This site on the target is built around exposed strand edges, and such edges pose a double problem. One target strand, F131 to V137, offers its backbone for pairing, and its side chains mix greasy residues (L133, L135, V137) with acidic ones (D132, D134). A second strand, around V114 to L116, offers another edge, followed by a more polar stretch with S118, N121, E122 and K125. A binder has to satisfy the backbone of both strands, cover the greasy patches and still find suitable partners for the charges.

The target is a DUF4279 domain-containing protein from Bacteroidota, and the binder is a 94-residue minibinder.

Target sequence: MKKNKIILSFSLLDFNDITPEEITQLLNVNPTKICVKGQRRNPKNPESPLIKQNGWMIDSPLGQYASFEDQMNSLLDIIESKIDIFRALCKMYYCEFSCAIFMYLGNEESTPWVHLDSRYNELIKELNIEFDLDLYVFPNEEVSNSNL

Starting binder sequence: MDFDENYKLLSEEIVFYPSPVDPNRQIPIKVKVLQLPPVPGGLRLAIFLSIRNPSDEERKKIPFKYIVKDENGKKLAEIIIDGGNNIISFVFYQ

Here is the predicted structure of the unmutated complex.
Amino acid sequence: MKKNKIILSFSLLDFNDITPEEITQLLNVNPTKICVKGQRRNPKNPESPLIKQNGWMIDSPLGQYASFEDQMNSLLDIIESKIDIFRALCKMYYCEFSCAIFMYLGNEESTPWVHLDSRYNELIKELNIEFDLDLYVFPNEEVSNSNL
Amino acid sequence: MDFDENYKLLSEEIVFYPSPVDPNRQIPIKVKVLQLPPVPGGLRLAIFLSIRNPSDEERKKIPFKYIVKDENGKKLAEIIIDGGNNIISFVFYQ
């Protein structure tokens, strides 16, 4: 049986006047992933799409099987530790929490749900951060599509 | 996520729920739902939600439950926003 997964991250996107490396230096926080505008999405495939915008991302350090609430609290701890810098960056650039959920119907796990609690809501009142949820729903089958 | 499979757009619209920290503010949620080609074992969906600050016009559009239907009108899922408890939850039908 496949287990449900939650990948929660914070992203700064669509900046042009600063590099992802400069964001890292400003925050003294290492990103999990960066995107550089104009590079190939898959560097091993010269026909893959070009990256359309710069990005600086941190994933929750707790991993994909930790609860939504624990993953969010881990990200909020990071943001609040550098709140003045994050506030300035979120005022200048597009920023979002991105939550990807992979669920497998019938896998004996409860349906994941998202609780945006008062800590989260108080933070976004001060910072202009959007919330994106990508929910992927699959059947829980032992035999997967062989052409993947 | 990789969307290079042939998918079908079922819906794309904006829904609103009350701000949990400001009861006079409505928060828009953009909803986009794709149905991926089925495999043995049933339903495949991708559901995309974005929450952002509403415009005044957007505040006037208030559903608290969003129903996902296929092209024939069959109910596939419900997206439930409980603004009172600040919870987004989902129900799926086979």
């Amino acid at each position: 049986m496949k287990k449900n997964k939650i990948i929660l991250s914070f992203s700064l996107l669509d900046f042009n006047d600063i590099t992802p490396e400069e964001i890292t230096q400003l925050l003294n926080v290492n990103p999990t992933k960066i995107c550089v505008k104009g590079q190939r999405r898959n560097p091993k495939n010269p026909e893959s799409p070009l990256i359309k915008q710069n990005g600086w991302m941190i994933d929750s350090p707790l991993g994909q099987y930790a609860s939504f609430e624990d993953q969010m609290n881990s990200l909020l701890d990071i943001i609040e530790s550098k709140i003045d810098i994050f506030r300035a960056l979120c005022k200048m650039y597009y920023c979002e929490f991105s939550c990807a959920i992979f669920m497998y119907l019938g896998n004996e796990e409860s349906t994941p749900w998202v609780h945006l609690d008062s800590r989260y809501n108080e933070l976004i009142k001060e910072l202009n951060i959007e919330f994106d949820l990508d929910l992927y729903v699959f059947p829980n089958e032992e035999v997967s599509n062989s052409n993947l | 996520m990789d969307f290079d499979e042939n998918y079908k757009l079922l819906s794309e619209e904006i829904v609103f729920y009350p701000s949990p920290v400001d009861p006079n503010r409505q928060i828009p949620i953009k909803v986009k739902v794709l149905q991926l080609p089925p495999v043995p074992g049933g339903l495949r969906l991708a559901i995309f939600l974005s929450i952002r600050n509403p415009s005044d016009e957007e505040r006037k559009k208030i559903p608290f439950k969003y129903i996902v239907k296929d092209e024939n009108g069959k109910k596939l899922a419900e997206i439930i926003i409980d603004g009172g408890n600040n919870i987004i939850s989902f129900v799926f039908y086979q």

The starting binder met the site with two strands of its own. In strand 3, L45, I47, L49 and I51 paired backbone to backbone with the target's V137, L135, L133 and F131. In strand 6, N86 and I88 did the same with L116 and V114, while F90 and F92 covered the greasy residues between.

Everything below is computed, not measured: the structures are predictions, and each verdict comes from a model's interface score, not from a binding experiment. Each design was compared with the best one so far, called the reference.

## Design 1: L45F, I47M and F48M

The first design combined L45→F, I47→M and F48→M, all in the binder's strand 3. It was predicted to bind far worse, so the starting binder stayed the reference. There, L45 lay against the target's V137 and I47 against L135, each also paired through its backbone, while F48 touched D134 and Y136. With the mutations, the model gave no dependable placement for any of the three. The larger phenylalanine may have fitted poorly beside V137, but three changes came together and none can be singled out.

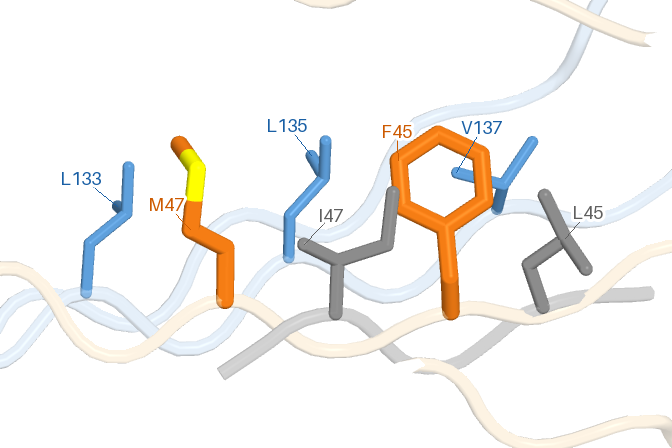
L45→F and I47→M near the target's L133, L135 and V137, with old side chains in gray, new ones in orange and target residues in blue, the variant laid onto the reference's pose. These views use one predicted model apiece and draw its polar contacts as dashes; the text goes by what most predictions agree on, which may be fewer bonds.

## Design 2: L36F, L45E and L49A

This design carried L36→F in a binder loop, with L45→E and L49→A in strand 3. By the score it was greatly inferior, and the reference did not change. L36 had touched the target's F138, L45 had covered V137, and L49 had covered L133. None of the replacements was placed reliably. Glutamate brings a negative charge to a greasy neighbor and alanine leaves little side chain to cover one, so both are plausible contributors, though their shares can't be separated.

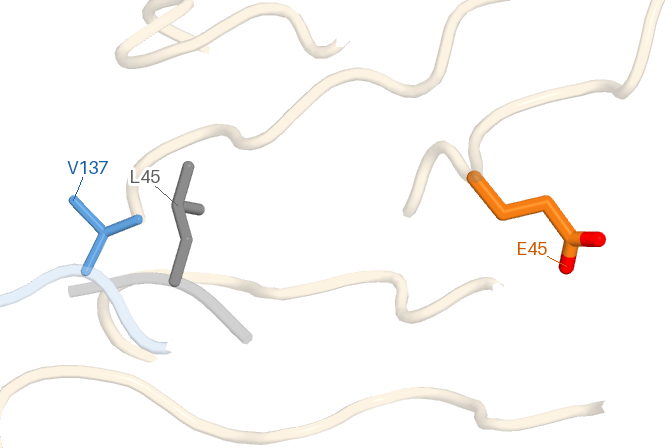
L45→E beside the target's V137, with the variant laid onto the reference's pose.

## Design 3: R59F

A single mutation, R59→F, changed the binder's helix 1. The modelled interface improved, and this design became the new reference. R59 had made no steady contact with the target, whereas F59 rested on L116. Nearby, the binder's D56 gained a hydrogen bond to N121, while I87 lost its contact with H115. The likely reason is that an aromatic, greasy side chain suits L116 better than a charged one that had found no partner.

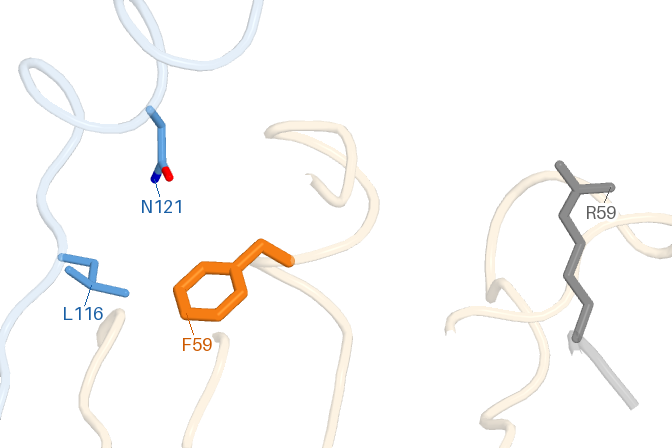
R59→F near the target's L116 and N121, with the old binder laid onto the new pose.

## Design 4: F3Y and I87M

Here F3→Y, in the loop at the binder's start, was paired with I87→M in strand 6. The prediction came out about level, so the reference was kept. F3 had lain against the target's Y136, and Y3 lost that contact. M87 kept I87's hold on W113 and also reached H115. Elsewhere, N53 gained a contact with I124 and N86 lost its side-chain contact with L116. The gains and losses may have offset each other, but the two mutations were never tried apart.

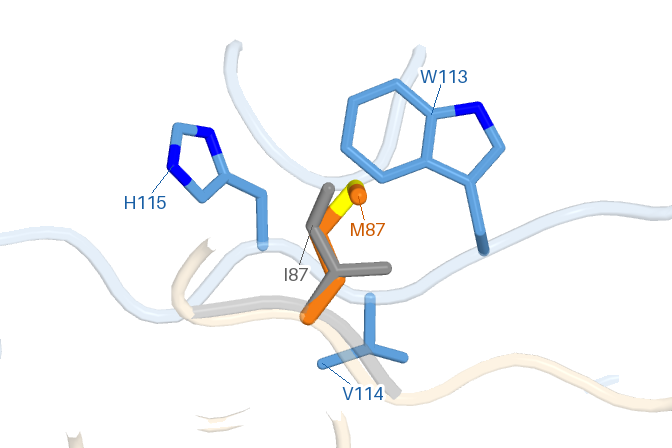
I87→M near the target's W113, V114 and H115.

## Design 5: F92L

F92→L was made alone, in the binder's strand 6. The modelled interface deteriorated badly, and the reference stood. F92 had spanned four greasy target residues: M103, L105, L135 and V137. L92 kept only M103 and V137. L36 did pick up a contact with F138, but that did not rescue the score. Leucine is just as greasy but smaller and not aromatic, so the probable cause is lost coverage.

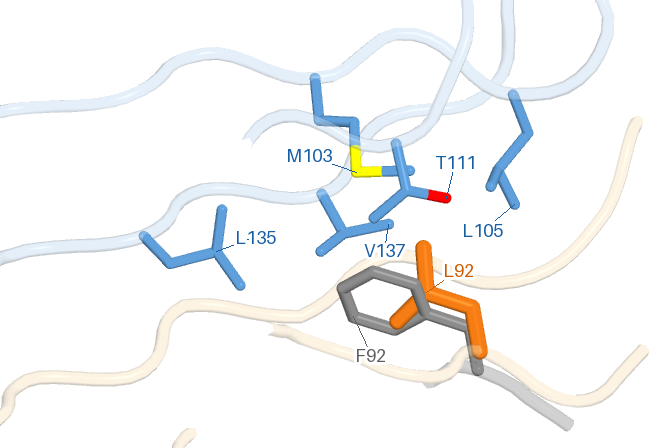
F92→L among the target's M103, L105, L135 and V137, with T111 nearby.

## Design 6: L49K

In the middle of the binder's strand 3, L49→K replaced a greasy residue with a positively charged one. This design fell far behind in the prediction and was not carried forward. L49 had paired with L133 through its backbone and covered the same residue with its side chain. The model could not place K49 with any certainty, so its new contacts are unknown. The simplest inference is that a charged side chain is a poor match for L133.

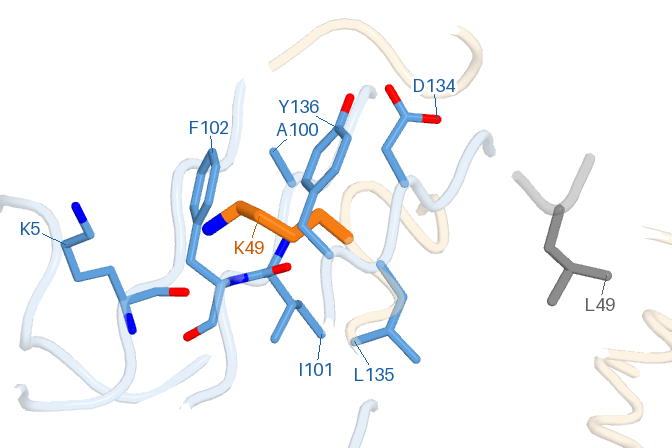
L49→K with the target's I101, F102, L135 and Y136 among the residues drawn, the variant laid onto the reference's pose.

## Design 7: N86D

N86→D, in the binder's strand 6, exchanged a neutral amide for a negative charge of similar size. It was predicted to impair binding severely, leaving the reference as it was. N86 had paired with the backbone of L116 and also touched its side chain. D86 received no trustworthy position. The target's own acidic D117 comes directly after L116, so repulsion between like charges is a reasonable suspicion, though not something the contacts prove.

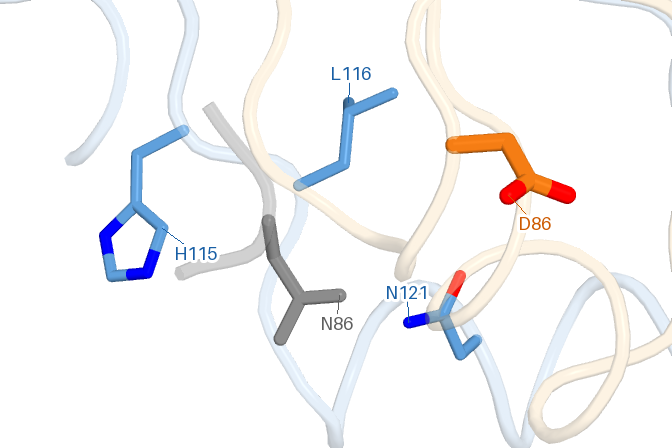
N86→D near the target's H115, L116 and N121, with the variant laid onto the reference's pose.

## Design 8: N86K

The same binder position was then given the opposite charge, N86→K. The score barely moved, and the reference was retained. K86 kept both the backbone pairing with L116 and the contact with its side chain. In helix 1, however, D56 lost its hydrogen bond and its contact with N121. A positive charge thus seems tolerable beside D117, yet no new contact to the target appeared that would have marked it as an advantage.

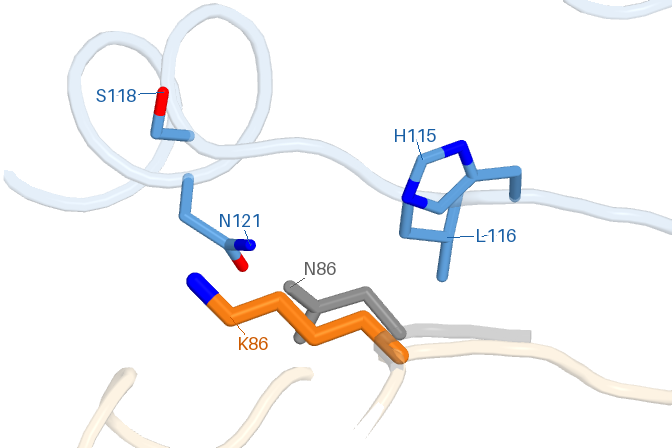
N86→K near the target's H115, L116, S118 and N121.

## Design 9: Y17F and K75I

This design joined Y17→F, in the binder's strand 1, with K75→I in a loop. It came out ahead in the prediction and became the new reference. Neither residue touched the target before or after. The only recorded change at the interface was a loss: N86 no longer touched L116 with its side chain, though its backbone pairing remained. The contacts therefore don't explain the gain. Both mutations make the binder less polar, which might help the binder itself, but that is a guess, and the pair can't be divided.

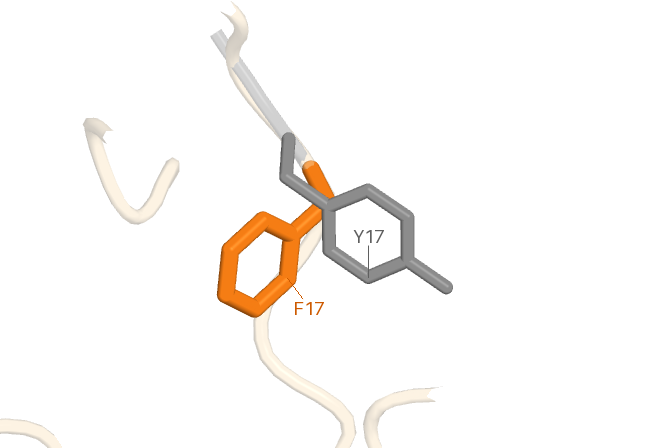
Y17→F in the binder, with no target residue close enough to be drawn.

## Design 10: L43Y, R44M and I88L

Two loop mutations, L43→Y and R44→M, were combined with I88→L in strand 6. Together they were predicted to bind far worse, and the reference held. L43 had covered the target's L105; Y43 lost it and made only faint contact with V137 and P139. R44 had touched F138 and P139, and M44 kept only F138. L88 preserved everything I88 had done, both the backbone pairing and the side-chain contact with V114. The visible losses were thus in the loop, but the trio was tested only as a set.

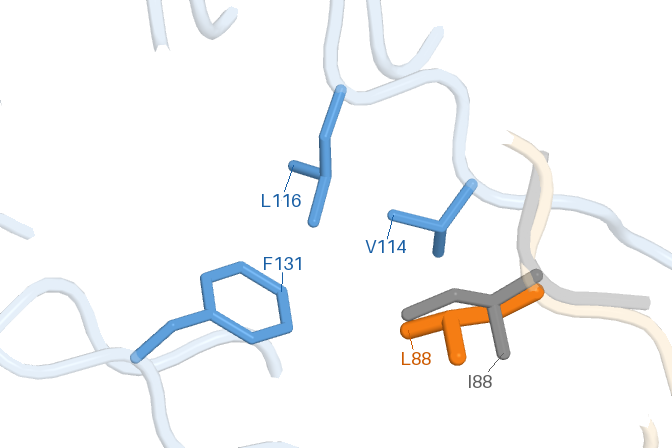
I88→L near the target's V114, L116 and F131.

## Design 11: L49R

L49→R returned to the center of the binder's strand 3 with another positive charge. By the score this was much inferior, and the reference remained in place. L49 was still paired with L133 and covering it, while R49 had no position that could be relied on. The result matches that of lysine here, and the same inference fits both: a long, charged side chain does not suit a site facing leucine.

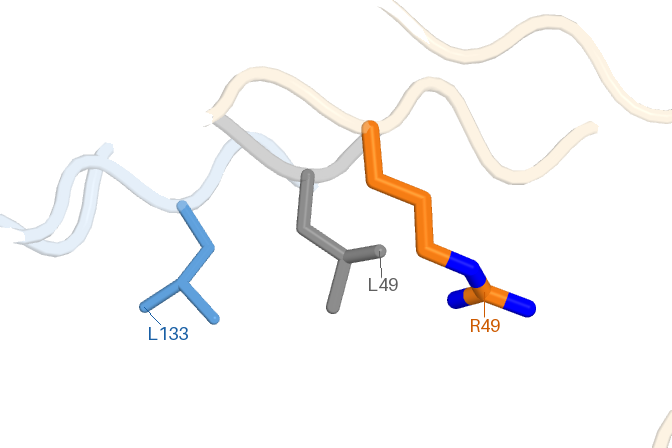
L49→R beside the target's L133, with the old and new side chains shown together.

## Design 12: G42W, L45W and F90Y

Three mutations brought larger or more polar aromatics: G42→W in a loop, L45→W in strand 3 and F90→Y in strand 6. The modelled interface worsened greatly, and nothing was carried forward. G42 had only brushed the target's P139, L45 had paired with V137 and covered it, and F90 had lain across L133 and L135. All three replacements were placed without confidence. Bulk at L45 or the added hydroxyl at F90 could have been at fault, but this design can't tell them apart.

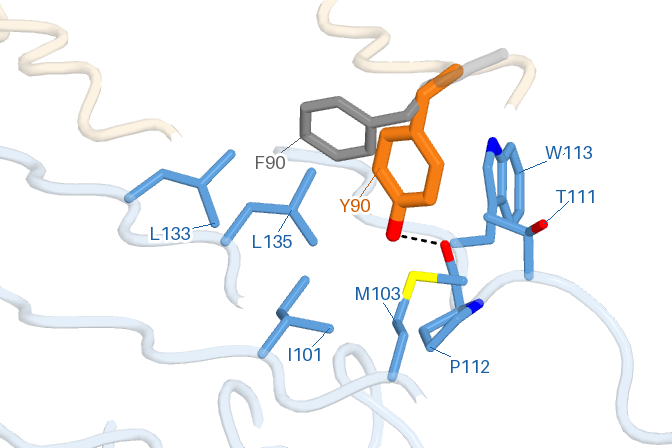
F90→Y near the target's W113, L133 and L135, with I101, M103, T111 and P112 around them.

## Design 13: I88M

I88→M was tried alone in the binder's strand 6. It was predicted to bind far worse, so the reference was unchanged. I88 had paired with V114 through its backbone and covered its side chain. M88 had no steady contact with the target, and the whole binder was predicted in a different pose. Methionine is also greasy, so polarity is not the issue. Its longer, more flexible side chain may be less suited to this strand than isoleucine's branched one.

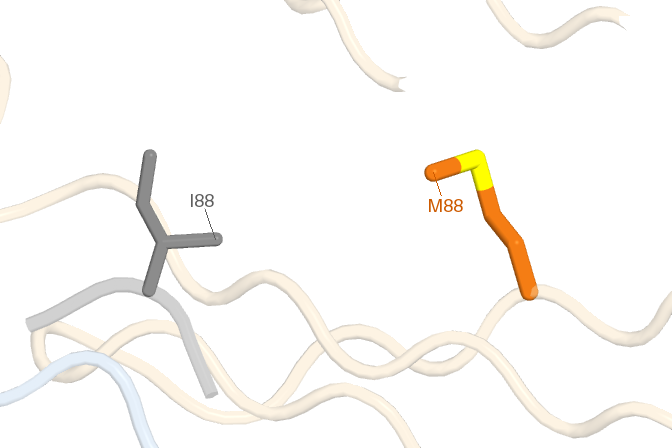
I88→M with the old binder laid onto the new pose, and no target residue close enough to be drawn.

## Design 14: I47V and D56H

This design trimmed strand 3 with I47→V and altered helix 1 with D56→H. It was inferior by the score, though the drop was smaller than in many others, and the reference stayed. I47 had paired with L135 and covered it; V47 hardly reached it. D56 had hydrogen-bonded to N121, despite sitting near the like-charged E122, and H56 made no steady contact. The pose shifted as well, costing I51's pairing with F131 and N85's backbone hydrogen bond to H115. Valine's smaller side chain may explain the weaker cover on L135, but not the whole result.

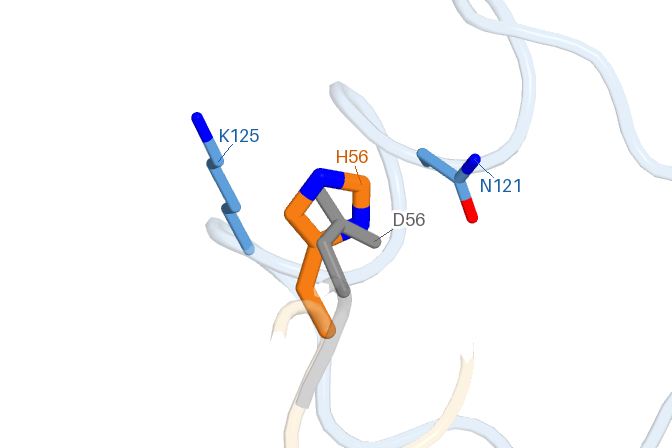
D56→H near the target's N121 and K125, with the old binder laid onto the new pose.

## Design 15: M1L, L36M and L49V

Three greasy-for-greasy exchanges came together: M1→L and L36→M near the binder's loops, and L49→V in strand 3. The set fell far behind in the prediction and left the reference standing. M1 had rested on the target's F138, while L1 only grazed Y136. Position 36 kept the same faint touch on F138. V49 kept the backbone pairing with L133 but lost the side-chain contact, and N85 lost its backbone hydrogen bond to H115. Valine is smaller than leucine, which fits the lost cover on L133, but the blame can't be assigned to it alone.

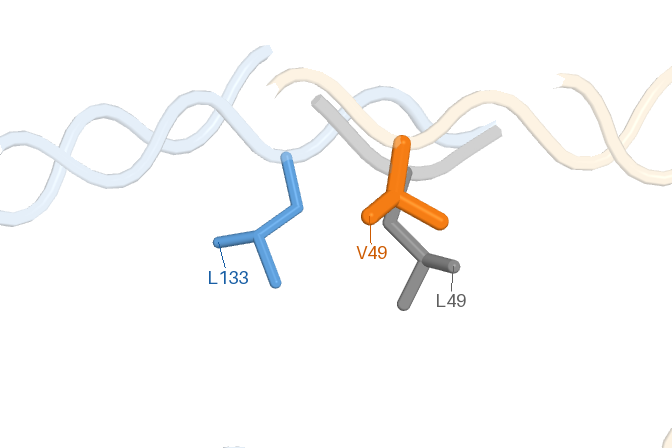
L49→V beside the target's L133.

## Design 16: V31I, F64L and N86Q

This design united V31→I in strand 2, F64→L in strand 4 and N86→Q in strand 6. It was predicted to improve binding and became the new reference. Positions 31 and 64 did not touch the target before or after. Q86 kept the backbone pairing with L116, touched D117 and gained a hydrogen bond to S118. D56 also gained a hydrogen bond to S118, and F59 reached N121. Against that, R25 came close to the like-charged K125, and N85 lost its backbone hydrogen bond to H115. Glutamine's longer, neutral side chain suits this polar neighborhood, but the other two mutations may have contributed.

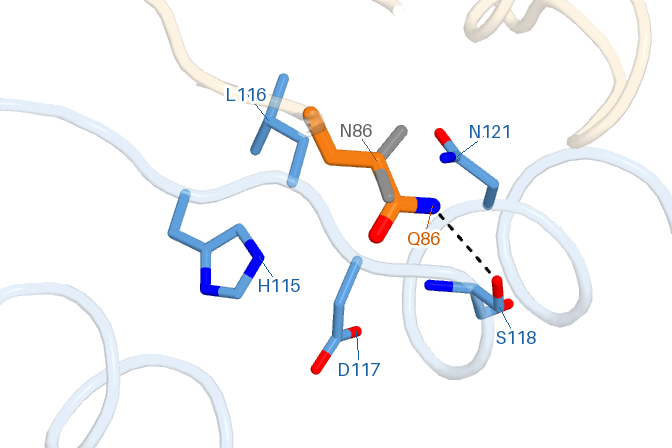
N86→Q near the target's H115, L116, D117, S118 and N121.

## Design 17: S50K

S50→K placed a positive charge in the binder's strand 3, facing acidic residues. Even so, the modelled interface deteriorated sharply, and the reference was kept. S50 had made a hydrogen bond to D132. K50 formed salt bridges with E130 and D132 and a hydrogen bond to the target's Y94, and I87 regained H115. D56 lost its contact and hydrogen bond with S118. On paper the new contacts look favorable, so they don't explain the verdict. One possibility is that a long, charged side chain costs more to accommodate here than its salt bridges return.

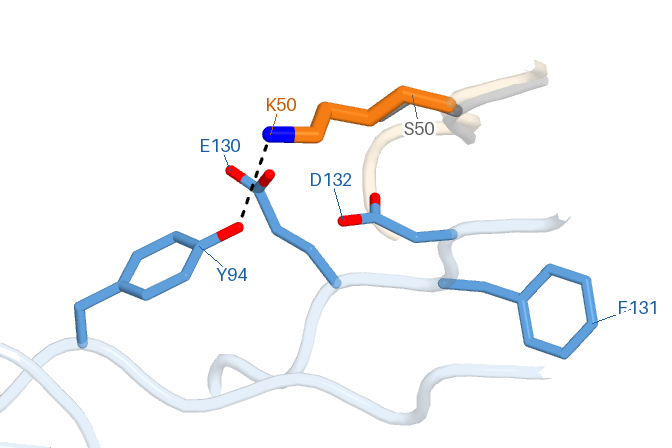
S50→K near the target's Y94, E130, F131 and D132.

## Design 18: L43Y

The last design made L43→Y by itself, in the loop before the binder's strand 3. It was predicted to bind far worse, and the reference stayed. Y43 still lay against L105, as L43 had. The recorded losses were elsewhere: N53 no longer touched I124, and Q86 lost its hydrogen bond to S118. Tyrosine is larger and carries a polar hydroxyl, which may suit this greasy contact less well, but the contact itself survived, so the reason remains uncertain.

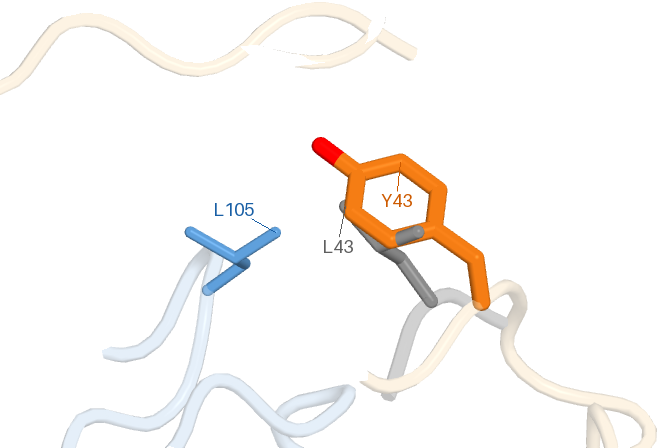
L43→Y beside the target's L105.

## The best design

The best design overall was Design 16, which carried R59→F, Y17→F, K75→I, V31→I, F64→L and N86→Q. Its interface was predicted with confidence, and by the score it was far superior to the starting binder.

Final binder sequence: MDFDENYKLLSEEIVFFPSPVDPNRQIPIKIKVLQLPPVPGGLRLAIFLSIRNPSDEEFKKIPLKYIVKDENGKILAEIIIDGGNQIISFVFYQ

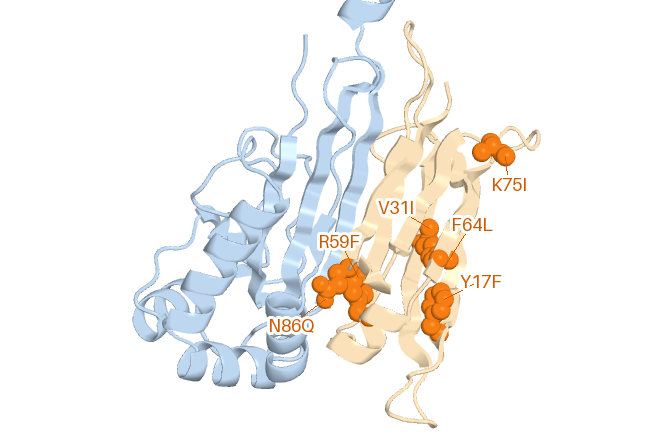
The whole final complex, with the target in pale blue, the binder in pale orange and the side chains that differ from the start as orange spheres.

## What this target wants from a binder

The predictions favor a binder that pairs with both exposed strands and keeps greasy side chains over their greasy residues. L49, opposite the target's L133, is the clearest case. Lysine and arginine each failed there alone, and designs with alanine or valine also did badly, though in company. Leucine is the safe choice. L45 and I47, facing V137 and L135, look similarly demanding, but every test there included other mutations.

In strand 6, F92 should stay a large aromatic, since leucine alone gave up much of its coverage. I88 should stay isoleucine: methionine alone lost the pose, while leucine kept the contacts in a design that failed for reasons not isolated. At position 43, leucine is favored over tyrosine against L105.

The polar edge needs different chemistry. At position 86, a negative charge near D117 is best avoided, lysine is tolerated, and glutamine looks promising, although its gain came with two other mutations. At position 59, phenylalanine over L116 is well supported, because it was tested alone. D56 is worth keeping for its hydrogen bonds to N121 and S118, though its one replacement was not tested separately.

Finally, matching charges is not enough. Position 50 faces D132, yet small, polar serine was strongly preferred to lysine despite lysine's salt bridges. Mutations away from the interface can also matter: Y17→F and K75→I helped as a pair without touching the target, for reasons the contacts do not reveal.